Substitutions in a minibinder against a Burkholderia DUF6378 protein

The starting design is a helical minibinder of 63 residues, and modelling does not place it reliably anywhere on its target, a DUF6378 domain-containing protein from the Burkholderia cepacia complex. All structures and effects on binding described here come from computation, not experiment.

Target sequence: MPEITETLAERGARYGVFAEHAQIAQELQNAMRTSGGWSKLADDQKQALTVIADKIARMLNGDPDYVDNWHDIIGYAKLVEDRLLGRGVYTPTPLHAVPEEPAECREFRRKQAVENVVRETFRRAYPAEPTNDVIVRAIIAATIVAVTTV

Starting binder sequence: MKRISIDDLSAEALEGLSADMSPEEILEEFRKRQRKHKKNGYPVTLEDLAIAYLWALLEKEEQ

Structure prediction before any mutation:
Amino acid sequence: MPEITETLAERGARYGVFAEHAQIAQELQNAMRTSGGWSKLADDQKQALTVIADKIARMLNGDPDYVDNWHDIIGYAKLVEDRLLGRGVYTPTPLHAVPEEPAECREFRRKQAVENVVRETFRRAYPAEPTNDVIVRAIIAATIVAVTTV
Amino acid sequence: MKRISIDDLSAEALEGLSADMSPEEILEEFRKRQRKHKKNGYPVTLEDLAIAYLWALLEKEEQ
């Protein structure tokens, strides 16, 4: 999205409104995410609820009579309803109802776990130049993580 | 500036390395590769070389 030219005061005010909106939206999303039912939702259900929470936050932080917020809520709810009633053509792959996981997904998780451990080990040594001991520790820790990551 | 990705490093990471090398021997090879990449204008860190090596081992074991 191209950024239009704006003053420092306009940029600061726009961020302040965003920050207040974001706080409300995140509180709503956290309430949803801590529910035991959240993990059972499909991606489109999660996304629709996330956008709906954003529209609720906009109304609570601004004008509750701004009809476009309500229109967007209806639109996202309708998309999910249409899929459930068989009117949509897209069926997302639900993450929480995974059948046998493809080997590529486990490999990706293991590679990510290895990267995280190596970077953390080196980060703890910063700003010192890594010694042989630091590098050996990173290799050992990453090997353990690779073996234990399912 | 042009950067070498960890995937690019990983593709050839196991060449010249063997399973019976000590971690210290592997480290010395990493330092040699780091010097080579710096000389060629594409500097890399020991961290990235270690990640690339371990990724290549994981891929080899998954085959």

Each candidate is built from, and compared with, the best design so far, called the parent. Substitutions are always in the binder.

Candidate 1. Leu54 goes to Gln and Glu62 to Trp, both in helix 3, where neither has assignable contacts. The predicted verdict is unchanged binding. The variant still has no dependable placement, so it says little about either position, and the starting design remains the parent.

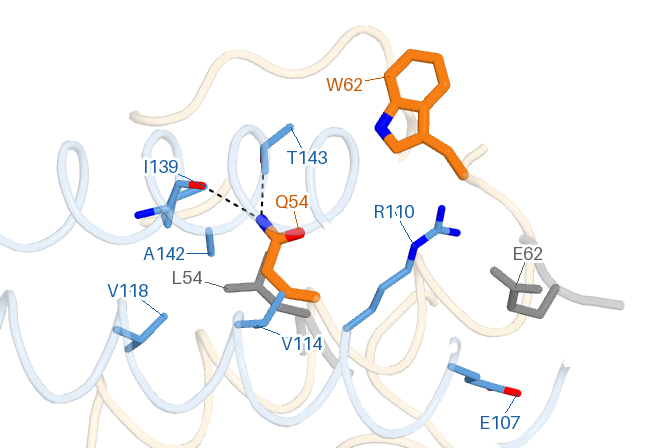
Leu54 to Gln and Glu62 to Trp with target Arg110, Val114 and Ile139, showing old side chains in gray, new ones in orange and target residues in blue. Dashes in these pictures mark polar contacts in a single prediction; a bond that most other predictions lack is treated as absent in the text.

Candidate 2. Ala50 to Val enlarges a helix 3 residue that has no known partner in the unplaced parent. The variant behaves in the model as an improved binder. It settles onto the target with Val50 against target Val118. The added methyl groups probably provide a hydrophobic foothold that alanine is too short to offer. Val50 is carried forward.

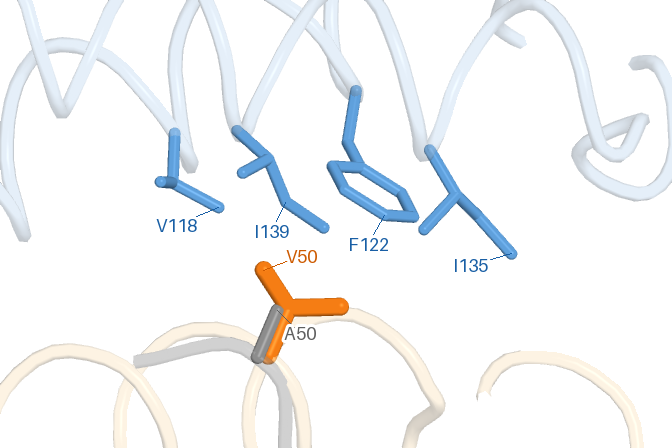
Ala50 to Val with target Val118, Phe122, Ile135 and Ile139.

Candidate 3. Consider Glu47 to Ile. This helix 3 glutamate lies against target Arg119 and Phe122 and forms a salt bridge with the arginine. Relative to the parent, predicted affinity is lowered. The binder's placement becomes uncertain again, plausibly because isoleucine cannot pair with the arginine's charge. Glu47 stays.

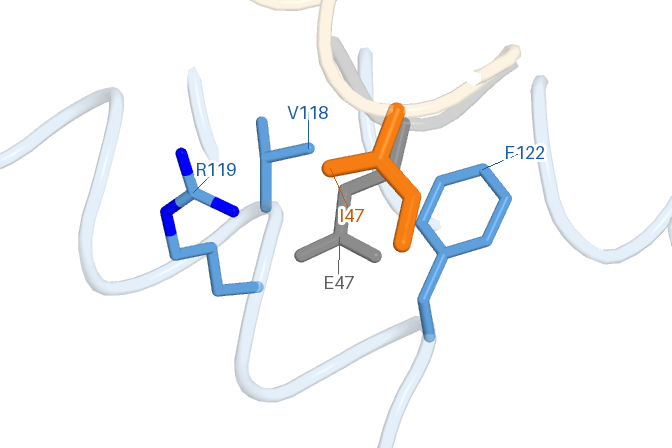
Glu47 to Ile with target Val118, Arg119 and Phe122.

Candidate 4. Lys38 goes to Arg in helix 2, Pro43 to Asp in a loop, and Leu46 to Met in helix 3. The first two make no consistent contact, while Leu46 grazes target Phe122 and Ile135. The model says the combination leaves the interface about as strong as before. Met46 reaches target Pro130, but Arg38 and Asp43 find no lasting partner, which may explain why little changes. None is kept.

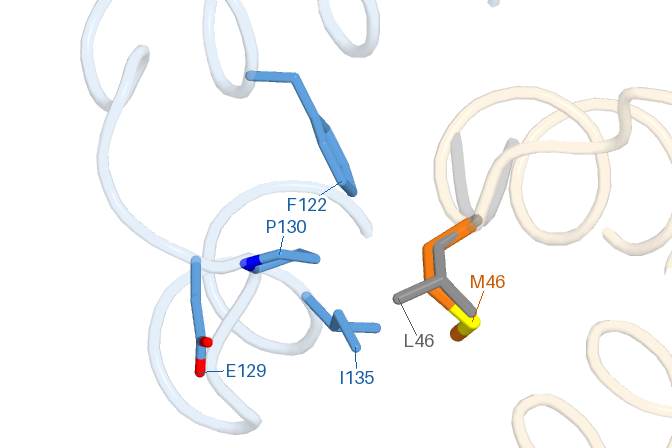
Leu46 to Met with target Phe122, Pro130 and Ile135.

Candidate 5. Three helix 3 residues change: Glu47 to Val, Ile51 to Val and Leu58 to Gln. Glu47 pairs with target Arg119, Ile51 rests on target Glu115, Val118 and Arg119, and Leu58 lies along target Arg110 and Lys111. The predicted verdict is greatly reduced binding, with no trustworthy pose. Removing a salt bridge and altering hydrophobic contacts along the same helix is probably too much, though the shares cannot be separated. The parent stands.

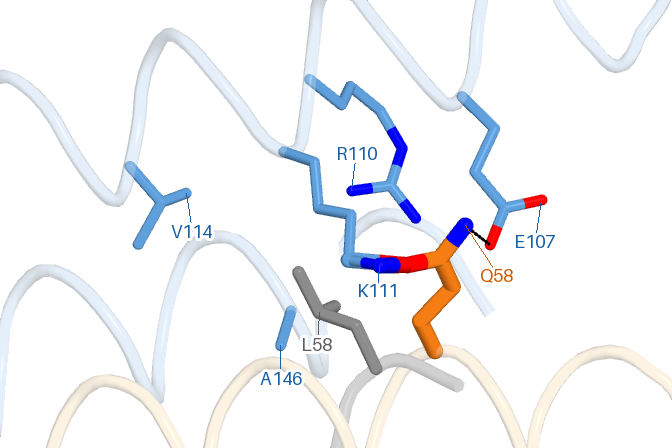
Leu58 to Gln with target Arg110, Lys111 and Val114.

Candidate 6. Ile6 goes to Met in helix 1, and Leu46 to Phe. Ile6 only brushes target Glu115 and Arg119, as Leu46 does target Phe122 and Ile135. The variant is modelled as a compromised binder. Met6 remains marginal, while Phe46 presses against target Phe122, Pro130 and Ile135. However, the Glu47 salt bridge disappears, and binder Leu27 and Arg31 lose target Asn132. The ring may gain its contacts by displacing the binder from better ones. Both substitutions are dropped.

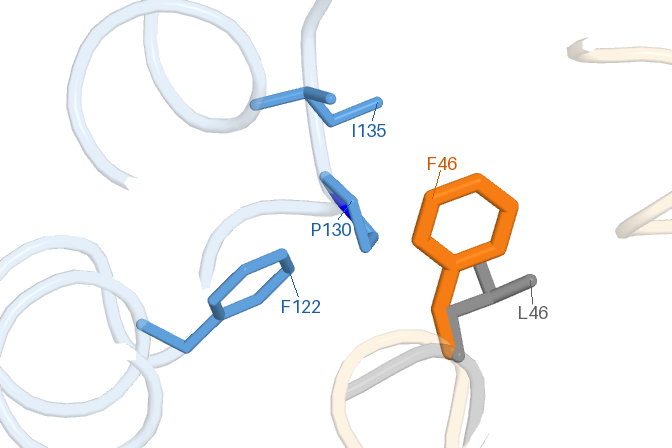
Leu46 to Phe with target Phe122, Pro130 and Ile135, the old binder laid onto the new pose.

Candidate 7. Consider Leu58 to Ile with Glu59 to Asp. Leu58 contacts target Arg110 and Lys111. Glu59 leans on Lys111 and forms a salt bridge with it, but sits near the similarly charged target Glu107. Predicted affinity is raised greatly. Ile58 keeps leucine's partners and adds target Val114 and Ala146, while Asp59 retains both the bridge and the acidic neighbour. Binder Pro23 and Val50 gain target Val136 and Ile139 respectively, although Arg31 loses a hydrogen bond to the backbone of target Pro130. Better hydrophobic seating is the likely reason, but neither substitution is tested alone. Both enter the parent.

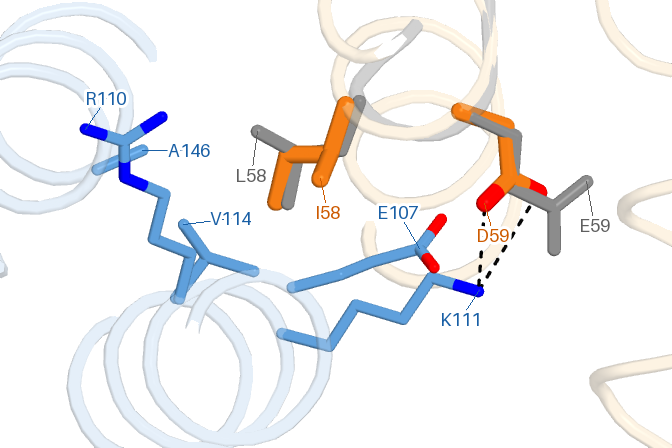
Leu58 to Ile and Glu59 to Asp with target Glu107, Arg110, Lys111, Val114 and Ala146.

Candidate 8. Glu24 goes to Lys in helix 2, and Glu47 to Leu. Glu24 skims target Val136, while Glu47 contacts target Phe122 and pairs with Arg119. The model says the pair severely weakens the interface. No reliable pose remains. Losing the charge at 47 is the likelier cause, given candidate 3, though Lys24 may contribute. Neither is kept.

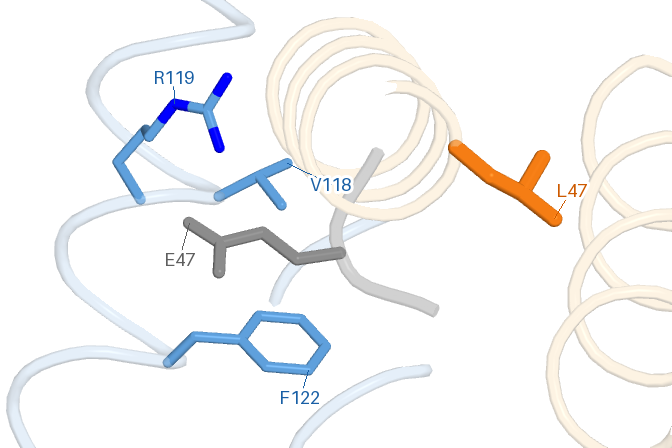
Glu47 to Leu with target Val118, Arg119 and Phe122, the variant laid onto the parent's pose.

Candidate 9. Ile51 goes to Met, Ile58 to Val and Glu62 to Asp. Ile51 covers target Glu115, Val118 and Arg119, and Ile58 meets target Arg110, Lys111, Val114 and Ala146. Glu62 touches target Glu107 and forms salt bridges with Arg106 and Arg110. The predicted verdict is reduced binding. Met51 lets go of Arg119, as does binder Asp48, and Val58 trades Val114 for Glu107. Asp62 keeps the bridges but brings its charge near Glu107. These changes seem to outweigh new contacts of binder Pro23 with target Ile140 and Leu54 with target Ala142. The parent is retained.

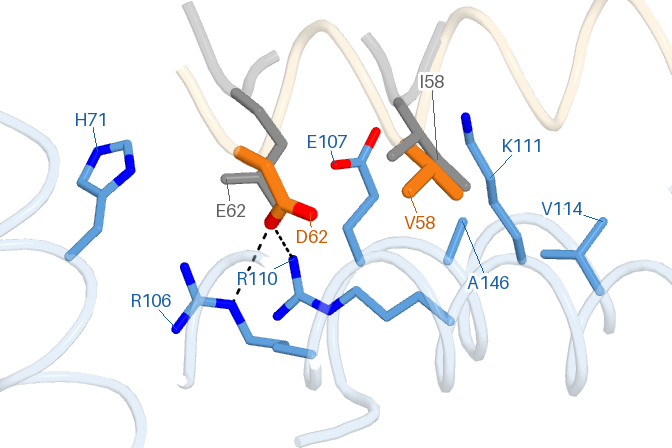
Ile58 to Val and Glu62 to Asp with target Arg106, Glu107, Arg110 and Val114.

Candidate 10. Glu47 to Leu is now made alone, replacing the acid beside target Arg119 and Phe122. The variant behaves in the model as a badly compromised binder. Leu47 touches both residues and adds target Val118, but it cannot form a salt bridge, and binder Asp48 loses its own bridge to Arg119. Extra hydrophobic contact apparently cannot replace charge pairing here. Glu47 stays.

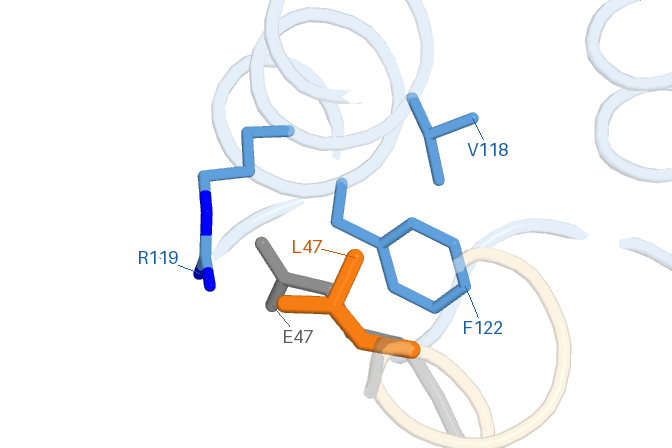
Glu47 to Leu with target Val118, Arg119 and Phe122.

Candidate 11. Consider Leu46 to Val with Ile51 to Val. Leu46 now rests on target Phe122, and Ile51 on target Glu115, Val118 and Arg119. Predicted affinity is lowered sharply. Val46 exchanges Phe122 for target Pro130 and Ile135, and Val51 no longer reaches Arg119. Binder Arg31 regains its hydrogen bond to Pro130, but the hydrophobic contacts with target Val114, Val136 and Ile139 gained in candidate 7 are lost. The shorter side chains may let the binder slip toward its earlier seating. Both are discarded.

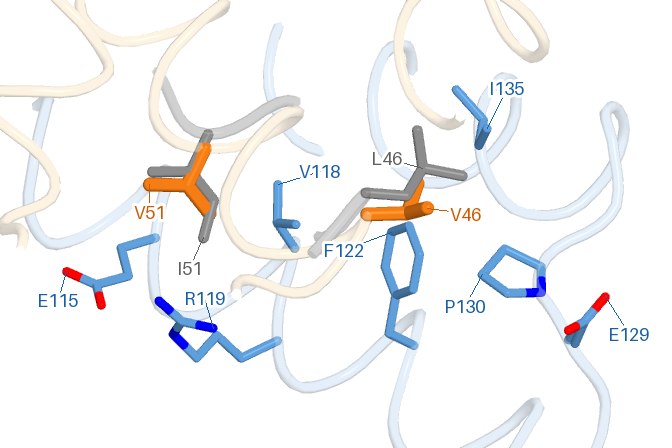
Leu46 to Val and Ile51 to Val with target Val118, Arg119, Phe122 and Ile135.

Candidate 12. Trp55 goes to Asp and Glu62 to Gln, both in helix 3. Trp55 lies against target Lys111 and hydrogen bonds to its backbone, while Glu62 pairs with target Arg106 and Arg110. The model says these substitutions greatly weaken the interface. The pose becomes uncertain. Aspartate lacks the indole's broad surface and hydrogen bond donor, and glutamine lacks the charge, so either could be responsible. The parent is unchanged.

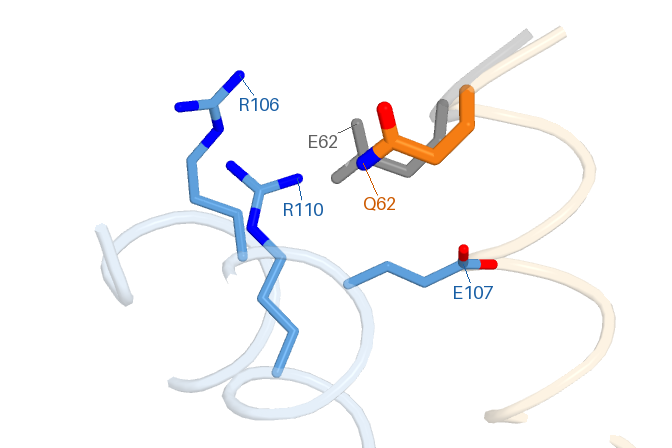
Glu62 to Gln with target Arg106, Glu107 and Arg110.

Candidate 13. Glu47 to Ile returns on the current parent, where the glutamate still contacts target Phe122 and pairs with Arg119. The predicted verdict is greatly reduced binding. Again the binder cannot be placed with confidence, suggesting that the gains from candidate 7 do not make this salt bridge dispensable. Glu47 stays.

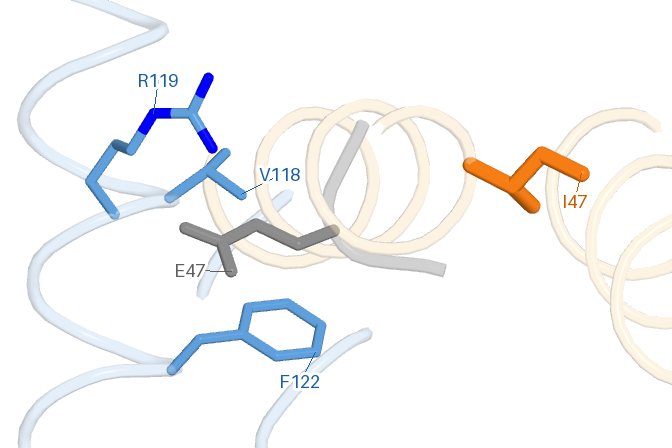
Glu47 to Ile with target Val118, Arg119 and Phe122, the variant laid onto the parent's pose.

Candidate 14. Arg31 goes to Gln in helix 2, and Asp48 to Tyr in helix 3. Arg31 forms a salt bridge with target Glu129 and a hydrogen bond with Asn132, while Asp48 pairs with target Arg119. The variant is modelled as a compromised binder. Gln31 keeps only the hydrogen bond, and Tyr48 hardly reaches Arg119. Helix 2 rearranges its contacts around target Val136 and Ile140, and binder Ile58 loses target Val114. The missing salt bridges are a plausible cause, with the share of each unknown. Neither substitution is kept.

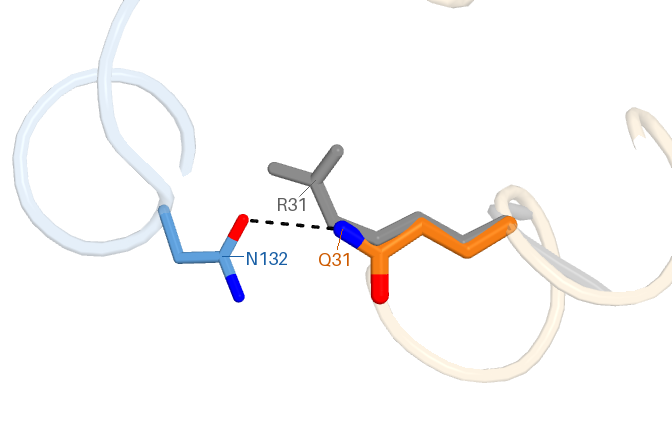
Arg31 to Gln with target Asn132, the old binder laid onto the new pose.

Candidate 15. Consider Glu62 to Arg, which reverses the charge facing target Arg106 and Arg110. Predicted affinity is lowered greatly. Arg62 forms salt bridges with target Glu104 and Glu107 instead. Despite some new contacts elsewhere, binder Pro23 leaves target Val136, Val50 leaves target Ile139, and Glu47 no longer lies snugly against target Arg119. The new pairing probably comes at the cost of the binder's overall seating. The substitution is dropped.

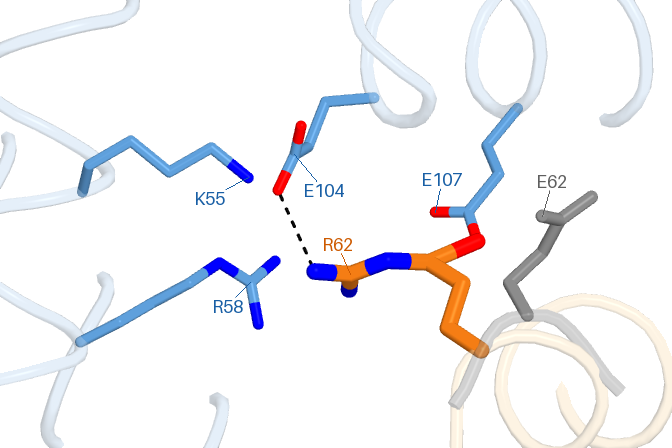
Glu62 to Arg with target Glu104 and Glu107, the old binder laid onto the new pose.

Candidate 16. Glu47 goes to His, Leu54 to Glu and Glu62 to Asp. Glu47 pairs with target Arg119, Leu54 touches target Val114, and Glu62 pairs with target Arg106 and Arg110. The model says the set severely weakens the interface. No dependable pose is found. Histidine removes the negative charge at 47, and Glu54 would put a charge against a hydrophobic surface, so either may explain the loss. The parent stands.

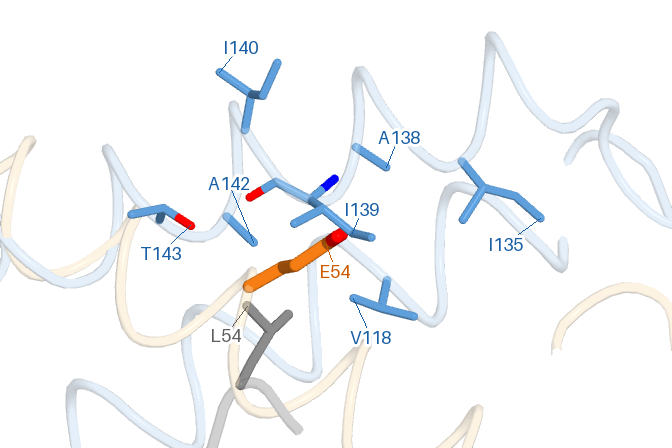
Leu54 to Glu with target Val118, Ile139, Ala142 and Thr143, the variant laid onto the parent's pose.

Candidate 17. Leu46 goes to Met, Leu54 to Gly and Glu62 to Asp. The leucines touch target Phe122 and Val114 respectively, and Glu62 touches target Glu107 while pairing with Arg106 and Arg110. The predicted verdict is improved binding. Met46 spans Phe122 and target Ile135, Gly54 lightly meets Val114 and target Ala142 and Ala146, and Asp62 keeps its bridges without touching Glu107. Binder Ile26 and Phe30 now reach target Ile139, and Pro23 moves from target Val136 to Ile140. Binder Arg31 loses its bridge to target Glu129, and Ile58 loses Val114. Glycine usually destabilizes helices, but removing bulk here may let the partners approach more closely. No substitution is isolated, and all three are carried forward.

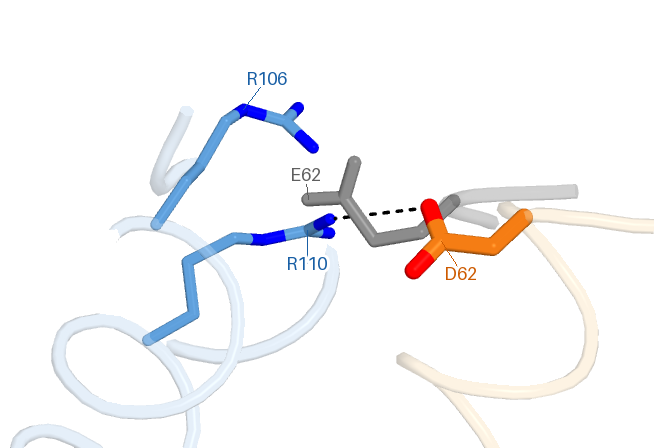
Glu62 to Asp with target Arg106 and Arg110, the old binder laid onto the new pose.

Candidate 17 is the best design overall, with a confidently modelled interface and far better predicted binding than the start. It carries Met46, Val50, Gly54, Ile58, Asp59 and Asp62.

Final binder sequence: MKRISIDDLSAEALEGLSADMSPEEILEEFRKRQRKHKKNGYPVTMEDLVIAYGWALIDKEDQ

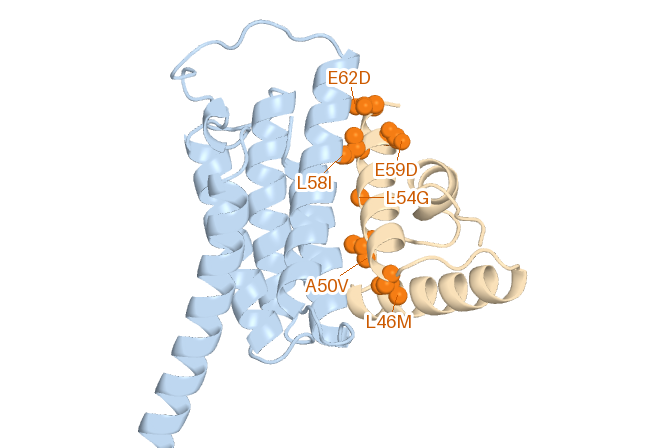
The final complex, with the target in pale blue, the binder in pale orange and side chains that differ from the start as orange spheres.

Against this helical site, the predictions favor acids facing the target's basic residues. The strongest evidence is for binder Glu47 at target Arg119, since Ile and Leu each lower predicted binding on their own. Binder Asp48 shares that arginine, Asp59 pairs with target Lys111, Glu61 with target Arg110, and an acid at 62 with target Arg106 and Arg110.

Among these charges, the predictions favor well-fitted hydrophobic side chains. Val50 against target Val118 is the only substitution with a predicted gain on its own. Less directly supported are Met46 at target Phe122 and Ile135, Ile51 at Val118 and Arg119, Trp55 at Lys111 and Val114, and Leu57 and Ile58 near Ala146, with a very small residue at 54. In helix 2, binder Pro23, Ile26, Leu27 and Phe30 cover target Ile135, Ile139 and Ile140, while Arg31 hydrogen bonds to target Asn132.

The changes to avoid, by these predictions, are removing the acid at 47 and reversing the charge at 62. Shortening Ile51, replacing Trp55 or Asp48, and putting Phe or Val at 46 or Glu at 54 also accompany predicted losses, though only in combinations. A new local contact seems worthwhile only when the rest of the binder stays well seated.